# A minibinder at the surface of a Nocardia subtilisin inhibitor domain

The target is a subtilisin inhibitor domain-containing protein from Nocardia.

Target sequence: MSAVAAGMAVAALAAAPAQADPPPGPDLSALILTVTHGNTPVRTAVLMCSPMALGTHPQAVSACDELNAVGGNFDALRGQPIRFCSMLYDPVTLTADGFWHGTPVSWRQSFPNQCMAINHSNYVFTF

Starting binder sequence: MDKKEAKKLAKLTKFVVLLIKMFIAFLKYQKDKKDKNSKRAKPIFIALFKNLLEKAKQFKEQSKLVKLMKKVLKAFLKFIKKQ

Backbone model:
């Protein structure tokens, strides 16, 4: 009993070690965002969040606020609950490439259809 | 000076300061052109400066300062694309 509890506590501590070193280079948060059906990009936006919210993204301030709330972790974005999406399989891929506070970002995730992809964020991939 | 004209000048000045800050940030990424971050940064800055140039073209007022900002933006784009 105690060994399992100690193992879980150690794993929790190990899962939270500080990545201490600050990223090298300028403090820039700027990304190229894409939404792709198959191999052809459907939509592209540039989004800067540091030093200020700027870009072709129609709601750049809200998109930057959403990313700031998750510390730039695209996997942690949570938009609308997945409800009322059809079972149609028409895959959509979301990408983000650039920098978040100087740290390189290269993120990609595929979804079964556009409805599910849009539910991944409230603002970031709404362009 | 009219208060409305002073506010327009302040907005244009802030825009110019932003352009300079962004260009300096680009130059910091260009310390080593073979670095992965230099290559990653280039298309992002091209996209950002293109967006700013399109916004500058949409000003109804074509004052000497706006025309200068457009010339500077075009020069930054030309320089960045050559890197």
């Amino acid at each position: 009993m105690s060994a399992v509890a100690a193992g879980m506590a150690v794993a929790a501590l190990a899962a939270a070690p500080a990545q201490a070193d600050p990223p090298p280079g300028p403090d820039l948060s700027a990304l190229i965002l894409t939404v792709t059906h198959g191999n052809t990009p459907v939509r592209t936006a540039v989004l800067m969040c540091s030093p200020m919210a700027l870009g072709t993204h129609p709601q750049a301030v809200s998109a930057c606020d959403e990313l700031n709330a998750v510390g730039g972790n695209f996997d942690a974005l949570r938009g609308q609950p997945i409800r009322f999406c059809s079972m149609l399989y028409d895959p959509v891929t979301l990408t983000a490439d650039g920098f978040w506070h100087g740290t390189p970002v290269s993120w990609r995730q595929s979804f079964p259809n556009q409805c599910m992809a849009i539910n991944h964020s409230n603002y970031v991939f709404t362009f | 000076m009219d208060k409305k004209e002073a506010k327009k000048l302040a907005k244009l000045t802030k825009f110019v300061v932003l352009l300079i800050k962004m260009f300096i940030a680009f130059l910091k990424y260009q310390k080593d052109k073979k670095d992965k971050n230099s290559k990653r940064a280039k298309p992002i800055f091209i996209a950002l400066f293109k967006n700013l140039l399109e916004k500058a073209k949409q000003f109804k007022e074509q004052s000497k300062l706006v025309k200068l900002m457009k010339k500077v933006l075009k020069a930054f784009l030309k320089f960045i694309k050559k890197q």

All structures here are models of the binder–target complex, and all binding outcomes are predicted from them, not measured.

## The binder's second helix

The first variant combines N37Q, I44M and L52M in helix 2. In the starting design, binder N37 rests on target F99, I44 lies among target A30, I32, G98 and F99, and L52 meets target L54. The variant ranks far lower than the parent, the best design so far, and the model cannot place it reliably. The substitutions are chemically mild, which suggests a close dependence on side-chain shape somewhere along this face.

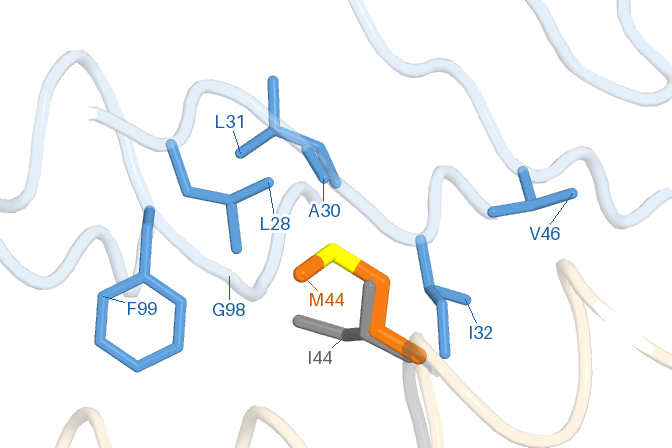
I44M, overlaid on the parent's pose near target A30, I32 and F99, with the old side chain gray, the new one orange and target residues blue. Each close-up shows one of several predicted models, with close polar atoms joined by dashes; only those that persist from model to model count as bonds in the text.

K28R, R40E and L52H come next. Binder K28 touches target P26, and L52 touches target L54. Binder R40 lies across target G98, F99 and P104 and hydrogen-bonds to the backbone of target V105. The predicted effect is strongly negative, with no dependable binding geometry. Reversing a charge and making a leucine contact more polar are both plausible causes.

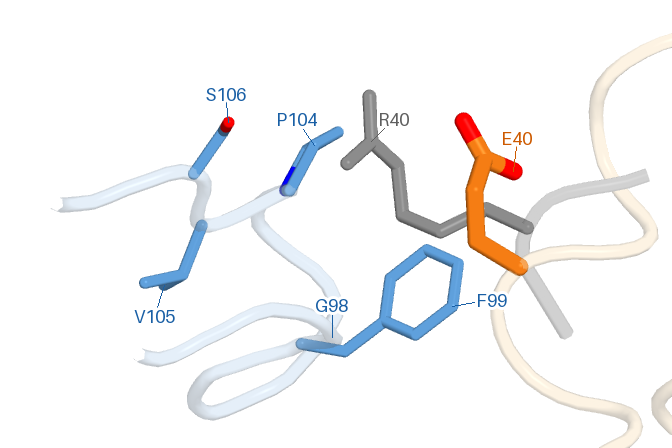
R40E, overlaid on the parent's pose beside target G98, F99, P104 and V105.

Another variant joins I44M, F45W and L52P. Binder I44 covers the patch around target A30 and I32, F45 meets target L28, and L52 meets target L54. This is predicted to be severely damaging, and its position on the target is uncertain. Proline lacks the backbone NH that a helix needs, and tryptophan may crowd its site, but their effects cannot be separated.

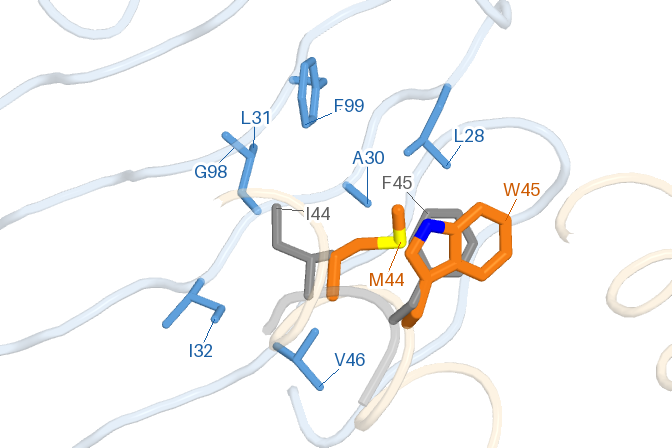
I44M and F45W, overlaid on the parent's pose near target L28, A30, I32 and F99.

R40Q, P43K and F45R alter the binder's contacts with the target F99 loop, I32 and L28, respectively, the proline's being only marginal. By the model, the variant is much less likely to bind, and no credible complex emerges. One possible reason is that a charged arginine makes a poor partner for the target leucine.

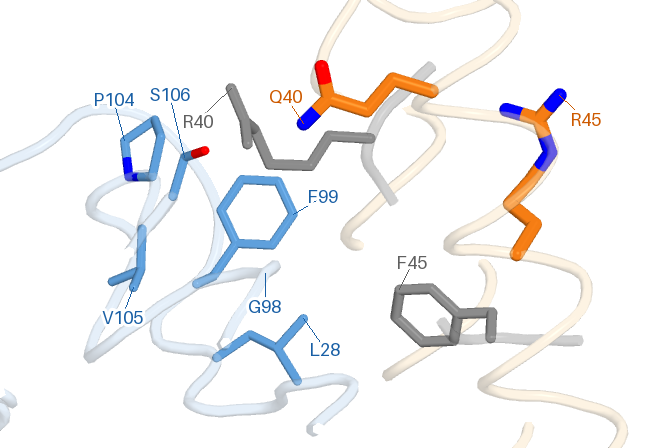
R40Q and F45R, overlaid on the parent's pose beside target L28, G98, F99 and P104.

K36R changes a helix 2 lysine that has no consistent contact with the target. It is predicted to be tolerated, ranking about level, and the parent is retained. The arginine also stays clear of the target, so exchanging one positive side chain for another probably matters little here.

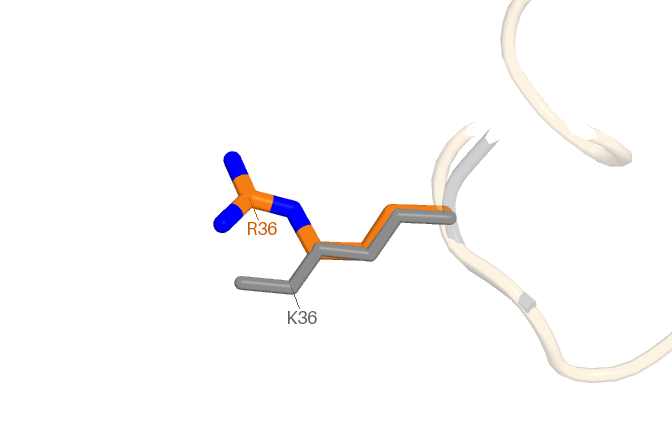
K36R, with no target residue near enough to be drawn.

A47S adds a hydroxyl to a binder alanine that sits against target V46. The substitution is computed to be highly unfavorable. The binder adopts a different pose, in which the serine leaves target V46 and only grazes target I32. A hydroxyl facing valine would give up water without gaining a hydrogen-bond partner, which may explain the cost of so small a change.

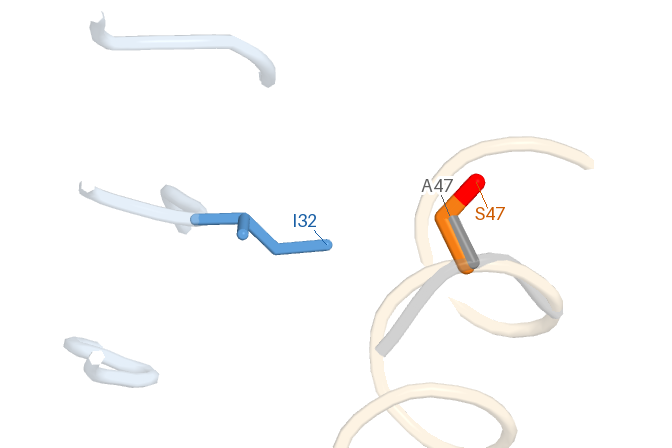
A47S near target I32, with the parent overlaid on the new pose.

N37D turns the binder amide resting on target F99 into a carboxylate. The design ranks far lower and has no well-defined place on the target. Since the two side chains are nearly the same shape, the likely problem is a negative charge pressed against an aromatic ring.

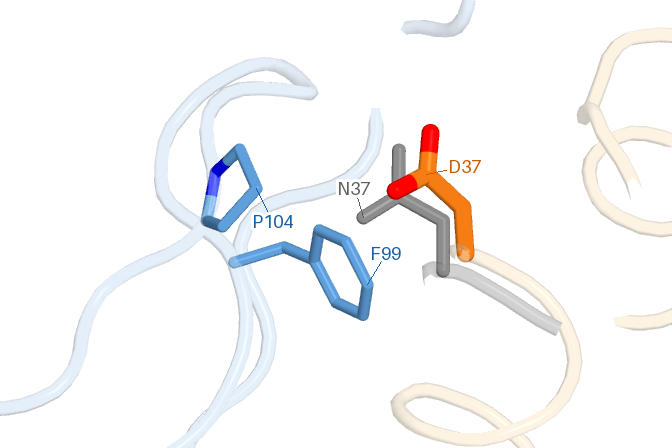
N37D beside target F99 and P104.

## Helix 1 and the target's loops

K28Y replaces the helix 1 lysine that touches target P26. It is predicted to be strongly advantageous, and this variant becomes the parent. The tyrosine covers target G25 as well as P26, while binder K55 gains a hydrogen bond to the backbone of target G55. Glycine leaves the backbone accessible and proline pairs well with aromatic rings, so a flat tyrosine probably suits this loop better than a flexible lysine.

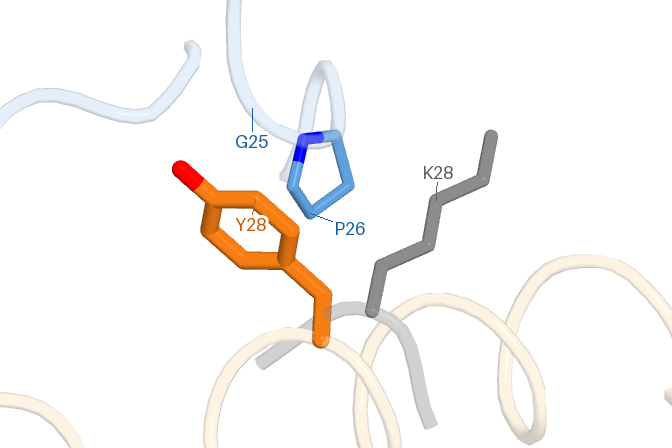
K28Y against target G25 and P26.

M22E, N37D and N51Y are then made together. Binder M22 contacts target M48, N37 contacts target F99, and N51 contacts target G55 and T56. The predicted effect is large and negative. In a shifted pose, binder E22 meets target L28 and P51, D37 stays on target F99, and Y51 extends to target L54 and hydrogen-bonds to the target G55 backbone. Binder Y28 loses target G25. N37D is the leading suspect, having already been predicted to do harm alone.

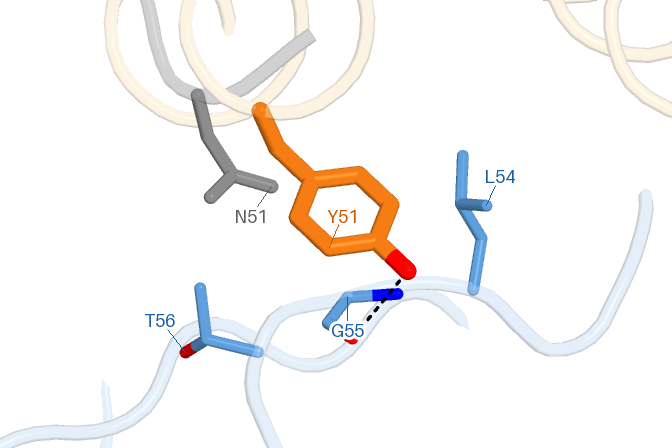
N51Y beside target L54, G55 and T56, with the parent overlaid on the new pose.

Y28A, D32N and S38K change the binder tyrosine on target G25 and P26, along with residues that make no lasting target contact. The variant is much less likely to bind, by the model. The pose moves, binder A28 reaches only target P26, and the bond from binder K55 disappears. Binder N32 gains a hydrogen bond to the backbone of target P24, while K38 remains unengaged. Losing the ring probably outweighs the new bond, in keeping with the effect of K28Y.

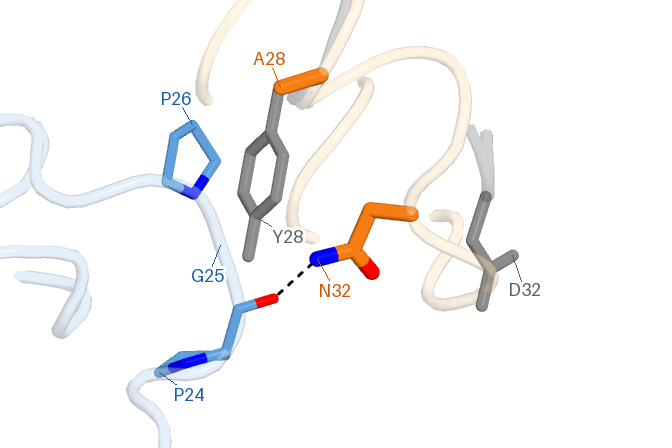
Y28A and D32N near target P24, G25 and P26, with the parent overlaid on the new pose.

## The edges of the interface

K21E, R40F and L52F replace binder residues lying against target P51, the target G98–F99 turn and target L54, respectively. The combination is computed to be very unfavorable, and the model finds no trustworthy arrangement. Rigid rings may not fit where more flexible side chains did, although the charge reversal could also contribute.

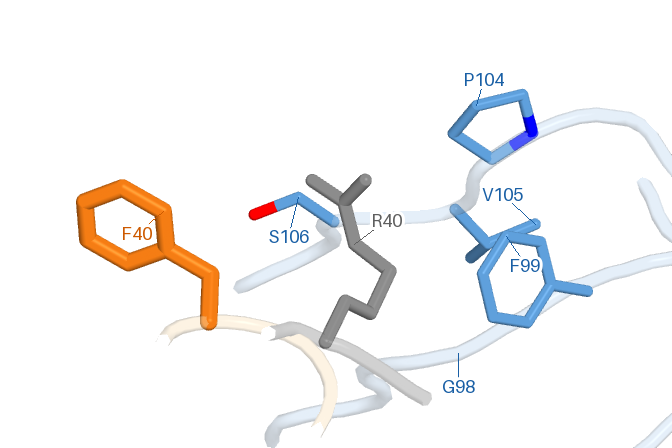
R40F, overlaid on the parent's pose near target G98, F99 and P104.

K33Y falls in the loop between binder helices 1 and 2, where the lysine has no regular partner on the target. The variant ranks far below the parent. The tyrosine finds no partner either, so the contacts do not explain the drop.

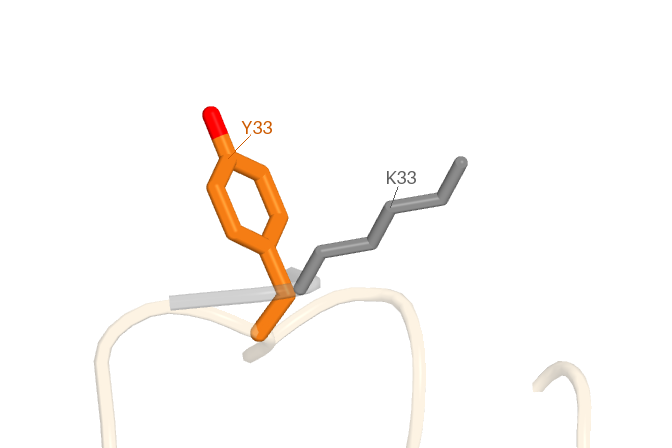
K33Y, with no target residue close enough to show.

In the variant carrying N37Y, R40K and P43K, the original binder residues touch target F99, target G98 and F99, and, faintly, target I32. The predicted effect is negative. Binder Y37 adds target P104, and K40 also reaches it and hydrogen-bonds to the target V105 backbone, while K43 only brushes target I32. In helix 1, M22 trades target M48 for L28, K21 loses target P51 and Y28 loses target G25. These losses may outweigh the gains, which include binder F15 meeting target M52 and L54.

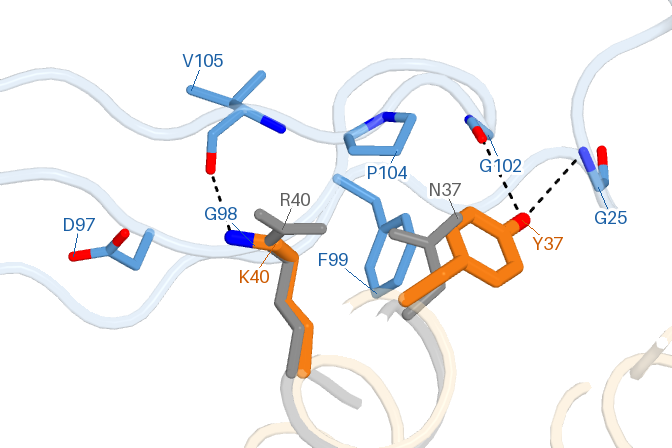
R40K and N37Y near target G98, F99, P104 and V105.

N51Y is now made alone, replacing the binder asparagine on target G55 and T56. It is predicted to be tolerated, with no clear gain, so the parent stands. The ring adds target L54, but binder L52 loses that same leucine and binder K55 loses its backbone hydrogen bond. The tyrosine appears to redistribute contacts without improving the overall fit.

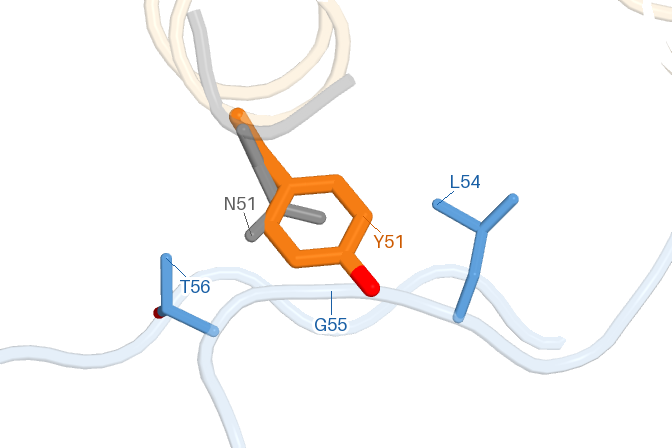
N51Y against target L54, G55 and T56.

K21R, R40A and P43D act on binder residues that meet target P51, cover target G98 and F99, and skim target I32, respectively. This set is predicted to be very damaging. As the pose shifts, binder R21 disengages, A40 scarcely reaches target F99, and D43 stays at the fringe of target I32. Binder Y28 loses both target G25 and P26. Reduced packing and a carboxylate beside a nonpolar strand are plausible contributors.

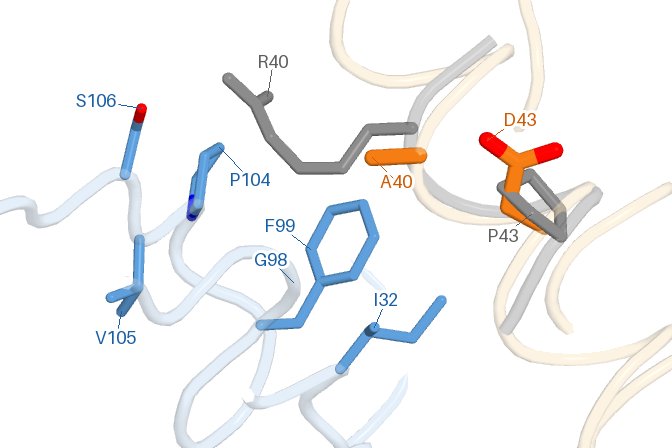
R40A and P43D near target I32, G98 and F99.

## Around target I32, D97 and F99

A41R puts a long, charged side chain in place of the binder alanine that lies against target F99. Binding becomes much less likely in the model, which no longer settles on a placement. The alanine probably lets helix 2 approach the ring closely, leaving no room for arginine.

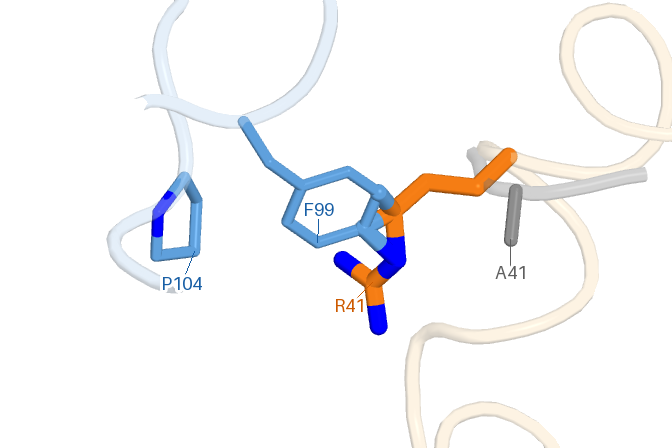
A41R beside target F99 and P104.

M22E, R40I and P43I are combined next. Binder M22 touches target M48, R40 lies on target G98 and F99, and P43 only just reaches target I32. The variant is computed to be favorable and becomes the parent, with all three substitutions carried forward. In a shifted pose, binder E22 contacts target P51, I40 contacts target D97, and I43 sits firmly against target I32. Binder F15 gains target M52 and L54, and Y28 moves from target G25 and P26 toward P22. The isoleucines may give helix 2 a better nonpolar face for the target's strands, though no substitution can be credited individually.

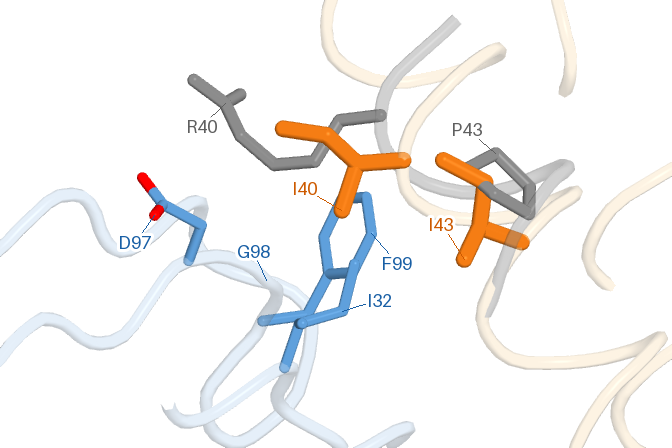
R40I and P43I near target I32, D97, G98 and F99, with the previous parent overlaid on the new pose.

L18F, I24P and I40V replace binder residues that contact target M52, L13 and D97, respectively. The variant ranks lower than the parent. The pose shifts again: binder F18 adds target P51, but P24 loses target L13, and V40 makes only glancing contacts around target D97. Binder Y28 returns to target G25 and P26, and Y29 loses its hydrogen bond to the target P23 backbone. A proline within helix 1 and a shorter side chain at position 40 could both loosen the fit.

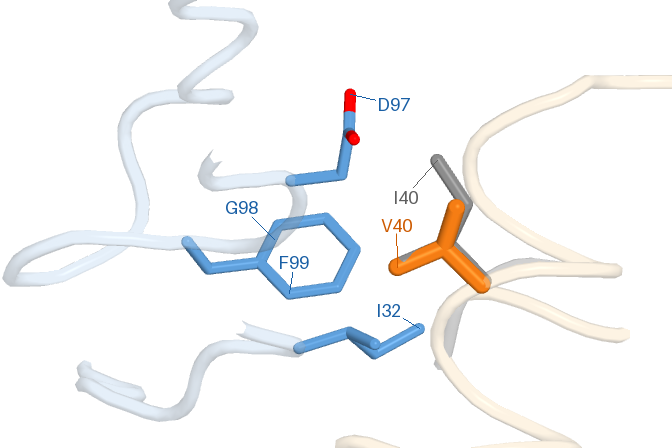
I40V near target I32, D97, G98 and F99.

## The interface as a whole

The best design carries M22E, K28Y, R40I and P43I. It ranks far higher than the starting binder, and its interface is predicted with confidence.

Final binder sequence: MDKKEAKKLAKLTKFVVLLIKEFIAFLYYQKDKKDKNSKIAKIIFIALFKNLLEKAKQFKEQSKLVKLMKKVLKAFLKFIKKQ

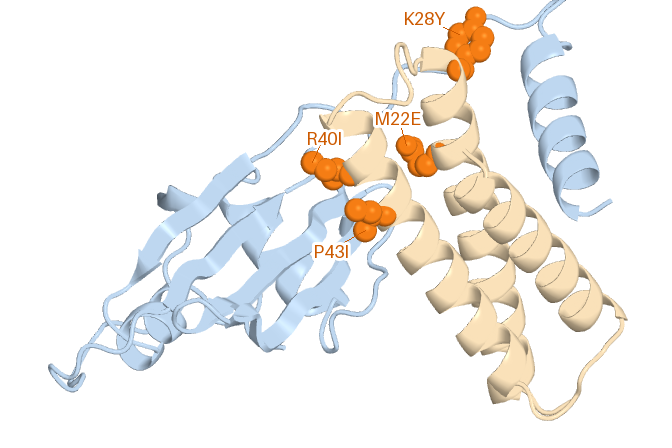
The final complex, with the target pale blue, the binder pale orange and the side chains that differ from the start shown as orange spheres.

The predictions favor a largely nonpolar helix 2 laid across the target's strands. Binder I43, I44, F45, A47, L48 and L52 cover target L28, A30, L31, I32, V46, M48 and L54, and binder N51 adds a hydrogen bond to the target G55 backbone. Position 47 favors alanine over serine. Beside target F99, the model prefers a small residue at binder position 41 and neutral asparagine over aspartate at 37. Position 40 does not require arginine, since isoleucine serves there alongside I43 and E22.

On helix 1, the best-supported preference is tyrosine at position 28, facing the target's proline-rich loop. Binder Y29 lies along the same loop and hydrogen-bonds to the target P23 backbone. Binder F15 and L18 supply nonpolar contacts around target M52, and I24 meets target L13.

The predictions argue against polar or charged groups at the tight contacts with target V46 and F99, and against tyrosine at binder position 33. Variants that introduce a helix proline or replace binder I44, F45 or L52 also rank lower, although those substitutions appear only in combinations and their individual costs are uncertain.